Side-chain changes in a minibinder for a Lactobacillales acetyltransferase

An arginine on a strand, with an acidic helix close by, is the most distinctive residue of this site on an acetyltransferase from Lactobacillales. A 71-residue minibinder is modelled against it. All structures and outcomes here are computed rather than measured, so read every effect on binding as a prediction.

Target sequence: MRDDVITIRKATAEDASEILAIYAPYVAETTISFEQQVLEVAEFATRITKTLPDYPYYVAQDNKQNILGYAYAGAYNSRVCYNLTAEISIYVKKDVAHRGVGTTLYEVLEEQLKRQHVVNLLSIIAVGNQQSEQFHIKQGFEQVGYFPHVGYKFDRWLDVIWMQKTLQTNLCYPGDFIPFSEF

Starting binder: SDDLIDLDYDFDKLDLSPAEVEIVKSTARKAVKNAKAGNAVTFKNGKDIWQVRWKRYKSGRFKLIDVERID

Predicted starting complex, target first:
Amino acid sequence: MRDDVITIRKATAEDASEILAIYAPYVAETTISFEQQVLEVAEFATRITKTLPDYPYYVAQDNKQNILGYAYAGAYNSRVCYNLTAEISIYVKKDVAHRGVGTTLYEVLEEQLKRQHVVNLLSIIAVGNQQSEQFHIKQGFEQVGYFPHVGYKFDRWLDVIWMQKTLQTNLCYPGDFIPFSEF
Amino acid sequence: SDDLIDLDYDFDKLDLSPAEVEIVKSTARKAVKNAKAGNAVTFKNGKDIWQVRWKRYKSGRFKLIDVERID
Repeated sequence: MRDDVITIRKATAEDASEILAIYAPYVAETTISFEQQVLEVAEFATRITKTLPDYPYYVAQDNKQNILGYAYAGAYNSRVCYNLTAEISIYVKKDVAHRGVGTTLYEVLEEQLKRQHVVNLLSIIAVGNQQSEQFHIKQGFEQVGYFPHVGYKFDRWLDVIWMQKTLQTNLCYPGDFIPFSEF
Repeated sequence: SDDLIDLDYDFDKLDLSPAEVEIVKSTARKAVKNAKAGNAVTFKNGKDIWQVRWKRYKSGRFKLIDVERID
């Protein structure tokens, strides 16, 4: 039956265990995550709290408050001249099909980052992750780079593609980056 | 639950159908019961993305203060 409305809210450190349960299969079983081992919950909670001052970290929930997926952004690079470019990550619980969770998380993340004066979004994808690549193409990303043999996991070398979306039709300086904590 | 949130808001300015207004109201009612939500939630309603925001009074009750299409 209908979980009628998927709601998006900020993550908190208390979400770490539930979010990690979504992320862990991607770590253990796929090249979608470049981590080799699943982090402890406390370390994962620290990632959430370190992200939130500057960048959005969202969870998607159903009507029973189950977390169905999560998404976040981070700096492309720590040097200030890059601060209008953000890297994004989106993960959906593997059992959650046909509900538009990934698309909803992305759309909310994109709109929030635009309000923070972010101009470019980057996503970095191991070659062979066809579903991730097609998801980003659907959102308007284009491949802008190819990096052979830069990852190593499951006893093999991994090529990486970089995909980019520019959030403006007429590229201009939107103003200084606005931290997420101000929203 | 008894209404914890005052939903006296000018929904007519939002170009929403009556059914969509009820989704906004029910989402806000549910959201204020979730301590993790802070003061806002965002959701998809039809093709559009909406955000509701509220403030908390000292009494423990809430007031809907903003409903906004963000896409």

At the start, binder T42 pairs backbone to backbone with target I8. Each candidate changes the binder and is compared with the parent, the best design so far.

What does K36R do to a loop lysine that lies against target R9 and E14 and forms a salt bridge with D15?

Prediction: The candidate ranks higher and becomes the parent. Arginine keeps those contacts, adding a salt bridge to target E18 and a hydrogen bond to the E14 backbone. Its broad guanidinium group probably serves this acidic patch better, despite the like charge of target R9.

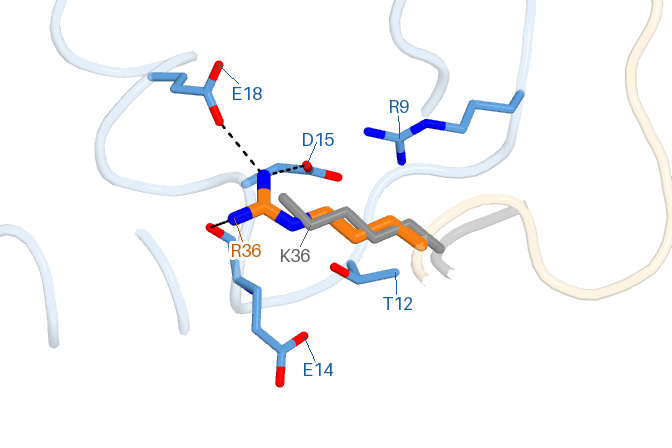
K36R beside target R9, T12, E14, D15 and E18, with the old side chain gray, the new one orange and target residues blue. These views use one predicted model apiece and draw its polar contacts as dashes; the text follows the consensus of the predictions, so the two can differ.

Binder I70, in a loop, rests on target E111 and R115. How does I70L fare?

Prediction: It ranks about the same, and the parent stays. Leucine only grazes those residues, and binder K30 leaves target N63. Close packing at position 70 seems to matter little.

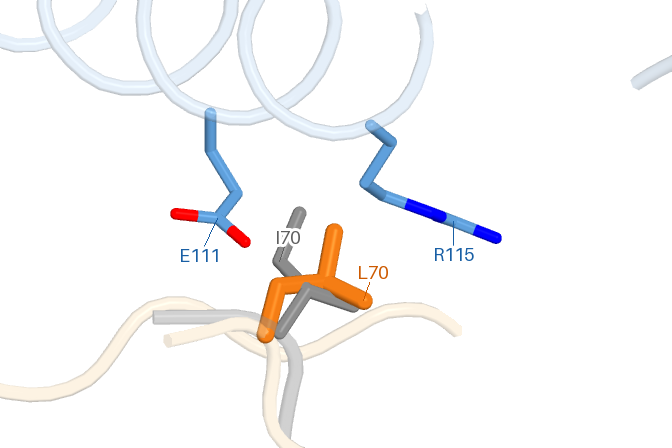
I70L with target E111 and R115.

The binder's terminal D71 brushes target E111. What follows from D71N?

Prediction: This change ranks higher and is kept. Asparagine settles against E111, plausibly because an amide avoids the repulsion between acidic side chains. Elsewhere, binder I23 and V41 meet target R2 and T7 respectively, while binder K30 loses target N63.

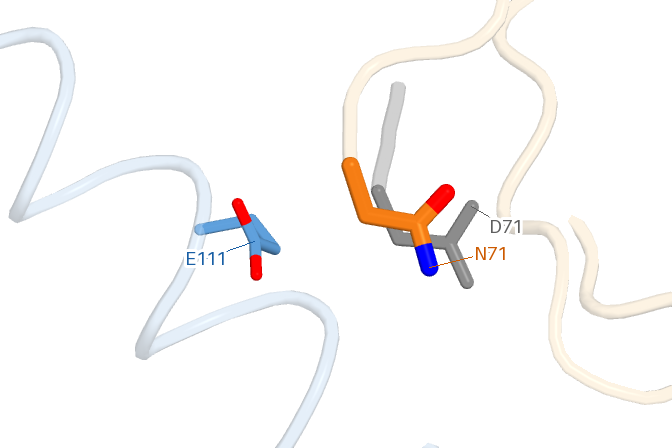
D71N with target E111.

On the binder's helix, K30 lightly touches target R2, N63 and Q65. Where does K30A rank?

Prediction: About level with the parent, which is retained. Alanine makes no lasting target contact, suggesting that the lysine contributes little.

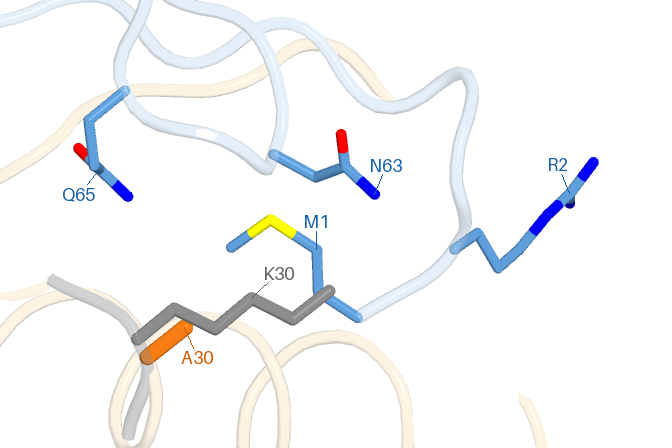
K30A with target M1, R2, N63 and Q65.

Binder T27, also helical, skims target V5 and T7, while binder R36 engages target E14, D15 and E18. What comes of T27L+R36Y?

Prediction: The pair ranks far lower and is dropped. Leucine packs against target M1 and V5, but tyrosine finds no stable partner. Binder N34 also loses its hydrogen bond to target Q61, and binder I23 leaves target R2. The missing salt bridges are a likely cause, though neither change is tested alone.

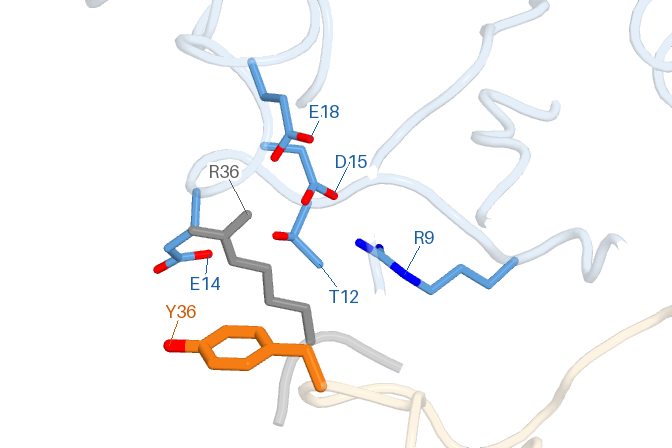
R36Y with target R9, T12, E14, D15 and E18.

What about S26E, where the helix serine makes faint contact with target R2?

Prediction: The rank hardly moves, so the parent stands. Glutamate could in principle pair with R2, but it holds no steady contact with the target.

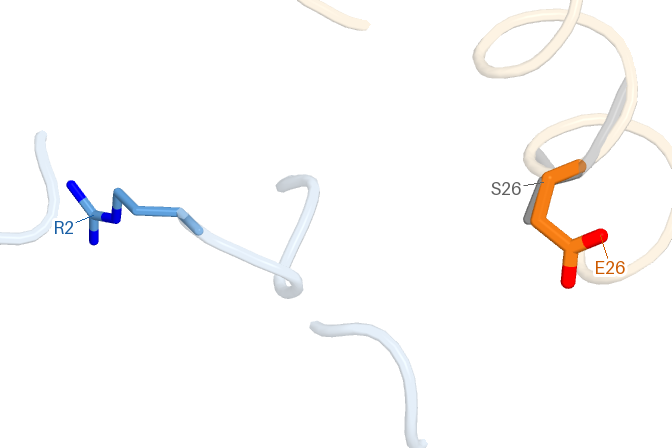
S26E with target R2.

N45, on the binder's first strand, has no persistent target contact. How does N45L compare?

Prediction: It ranks higher and is carried forward. Leucine has no persistent contact either, although binder K44 now rests on target T104 and binder I23 loses target R2. The contacts offer no clear explanation; leucine may simply suit a strand better.

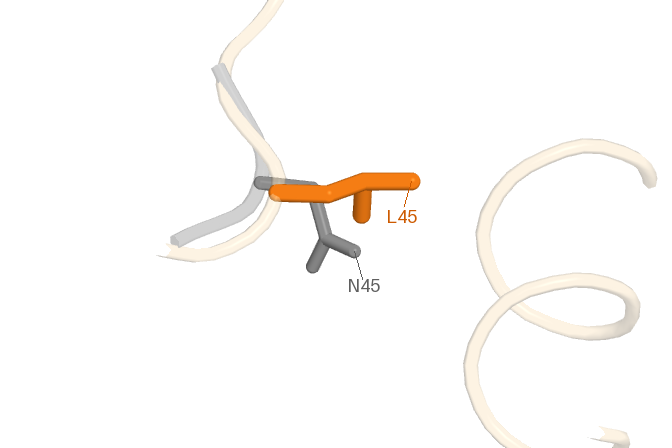
N45L, with no target residue near enough to draw.

Binder R36 now forms salt bridges with target E14, D15 and E18, and F43, on the binder's first strand, covers target V5 and T7. What does R36K+F43Y do?

Prediction: The candidate ranks lower and is set aside. Tyrosine preserves the packing, but lysine keeps only the D15 salt bridge and loses the bond to the E14 backbone. The earlier K36R result points to lysine as a cause, without clearing tyrosine.

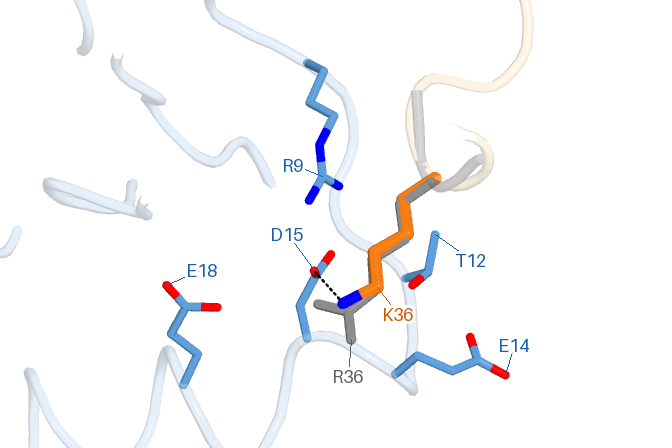
R36K with target R9, T12, E14, D15 and E18.

On that same strand, binder V41 grazes target T7, I8 and R9, and binder F43 lies on target V5 and T7. How does V41F+F43N turn out?

Prediction: It ranks far lower, and neither change is kept. The new phenylalanine packs against target T7, while asparagine hydrogen-bonds to T7 and the I6 backbone. The binder's helix gains contacts, but binder N34, R36 and K44 lose the Q61 hydrogen bond, E14 salt bridge and T104 packing, respectively. A polar residue at 43 or added bulk at 41 may shift the binder; the effects cannot be separated.

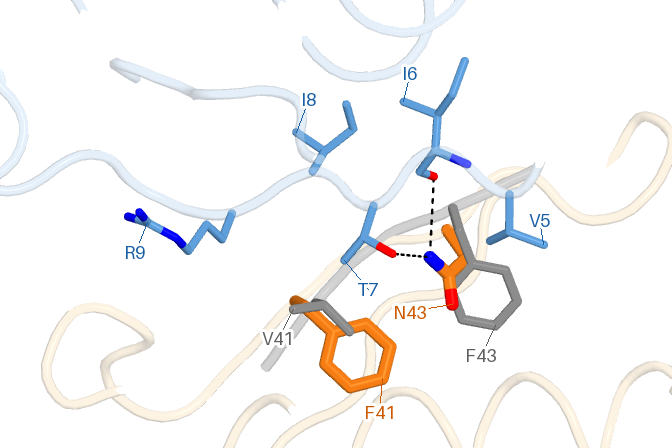
V41F+F43N with target V5, I6, T7, I8 and R9.

Binder R36 engages the acidic patch, and the binder's strand residue K44 touches target T104 and forms a salt bridge with E107. Where does R36A+K44L land?

Prediction: Lower than the parent, which stays. Alanine merely brushes target R9, and leucine keeps only T104, though binder I49 gains target E111. Lost charge pairing is the probable cost, with each position's share unknown.

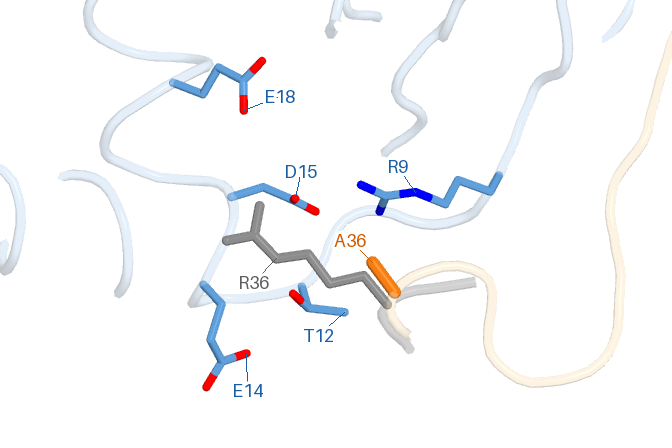
R36A with target R9, T12, E14, D15 and E18.

In a binder loop, N34 hydrogen-bonds to target Q61 and Q65. What is the effect of N34Y?

Prediction: Tyrosine ranks lower and is not adopted. It lies against Q65 without those hydrogen bonds, and binder R36 loses its salt bridge to target E14. The ring seems too large to take over asparagine's polar role.

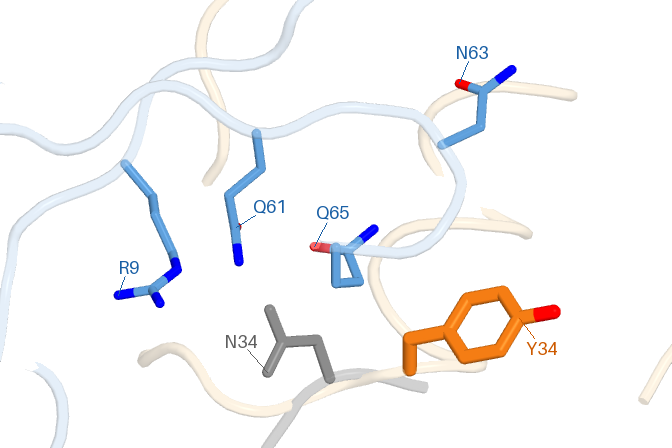
N34Y with target R9, Q61, N63 and Q65.

And N34D, starting from the same bonds to target Q61 and Q65?

Prediction: This one ranks about the same, leaving the parent in place. Aspartate keeps the Q61 bond and forms a salt bridge with target R9, but no longer hydrogen-bonds to Q65. Binder R36 trades its packing and salt bridge with target E14 for a bond to the Q65 backbone. Gains and losses appear to cancel.

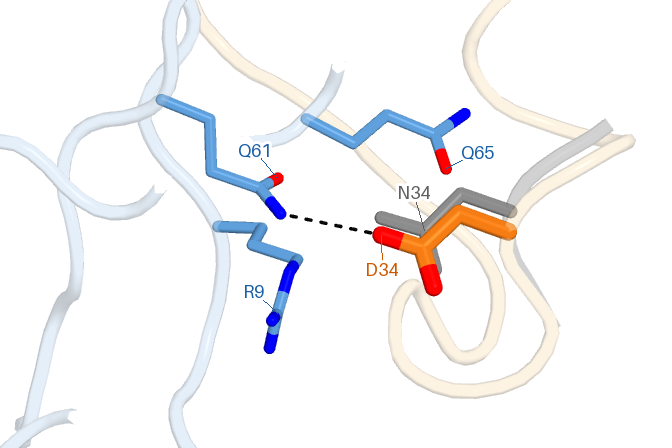
N34D with target R9, Q61 and Q65.

What happens when F43L replaces the ring lying on target V5 and T7?

Prediction: The rank is essentially unchanged, and phenylalanine stays. Leucine touches target V5, I6 and T7 only lightly; binder I23 gains target V5, and binder K44 loses target T104. A nonpolar side chain may suffice here without being aromatic.

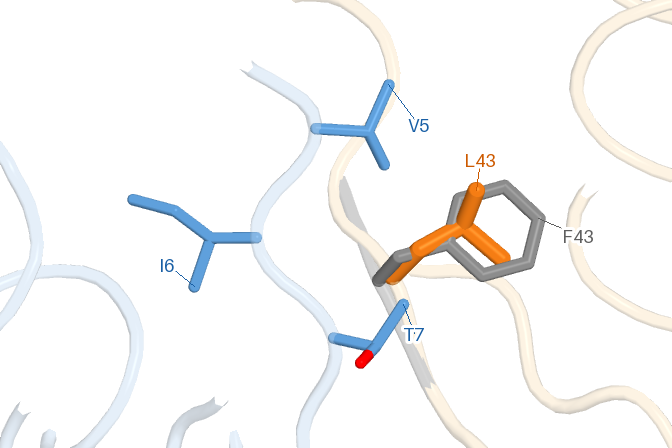
F43L with target V5, I6 and T7.

With binder F43 on target V5 and T7, and binder K44 on target T104 and E107, how does F43Y+K44I fare?

Prediction: The combination ranks lower and is discarded. Both new residues pack against the same partners, and binder I49 gains target E111, but the E107 salt bridge disappears. That loss is a plausible cause, although tyrosine may contribute.

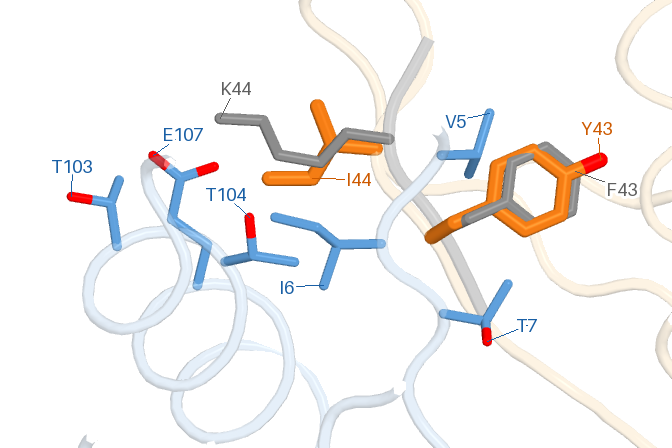
F43Y+K44I with target V5, I6, T7, T103, T104 and E107.

What does R36I do alone, given arginine's salt bridges to target E14, D15 and E18?

Prediction: Isoleucine ranks lower, so arginine remains. The new side chain rests on target R9 and Q65, and binder N34 loses its bond to target Q61. Nonpolar packing apparently cannot replace charge pairing here, even with the repulsion from R9 removed.

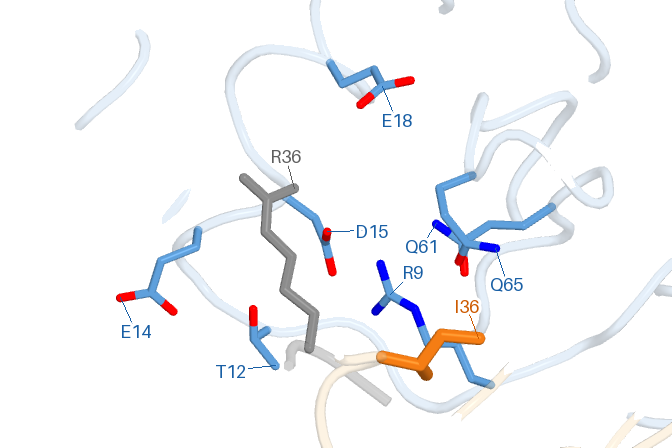
R36I with target R9, T12, E14, D15, E18, Q61 and Q65.

Next along the binder's loop, A37 just reaches target R9. Where does A37L rank?

Prediction: It ranks lower and is left behind. Leucine makes no sustained target contact, and binder R36 loses its salt bridge to target E14. The extra bulk may disturb the loop that positions the arginine.

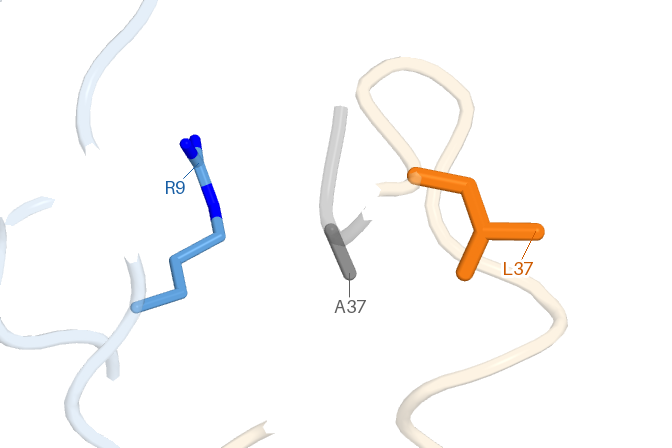
A37L with target R9.

Binder K30 skims target N63 and Q65, while I49, on the binder's second strand, rests on target E107. What comes of K30N+I49L?

Prediction: The pair ranks higher and becomes the parent. Asparagine hydrogen-bonds to the backbone of target N63, and its own backbone bonds to Q65. Leucine packs against target E107 and V108, and binder I70 gains a backbone hydrogen bond to target R115. Better polar fit, better packing or both could be responsible.

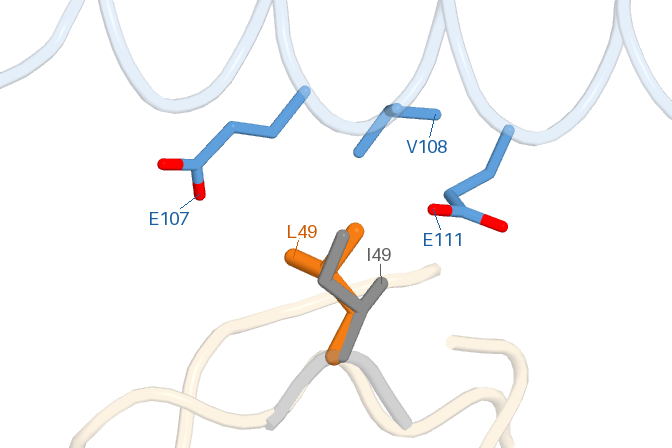
I49L with target E107, V108 and E111.

That candidate is the best overall. It carries K30N+K36R+N45L+I49L+D71N and ranks far higher than the start, with a confidently predicted interface.

Final binder: SDDLIDLDYDFDKLDLSPAEVEIVKSTARNAVKNARAGNAVTFKLGKDLWQVRWKRYKSGRFKLIDVERIN

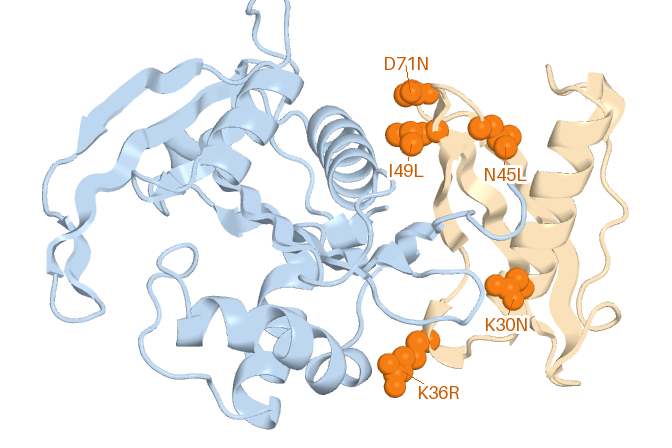
The whole final complex, with the target pale blue, the binder pale orange and side chains that differ from the start as orange spheres.

For this target, the predictions favor a binder strand that pairs with target I8 through binder T42, with phenylalanine or leucine at 43 over target V5 and T7. They favor arginine at binder position 36, facing target E14, D15 and E18, and a small hydrogen-bonding residue, asparagine or aspartate, at binder position 34 beside target Q61. Leucine at 45 and a neutral amide at 71, next to target E111, are also preferred. Support for the binder's lysine at 44 opposite target E107, asparagine at 30 and leucine at 49 comes only from paired changes. The predictions argue against an uncharged residue at binder position 36, bulk at 34 or 37, and a ring at 41 combined with a polar residue at 43.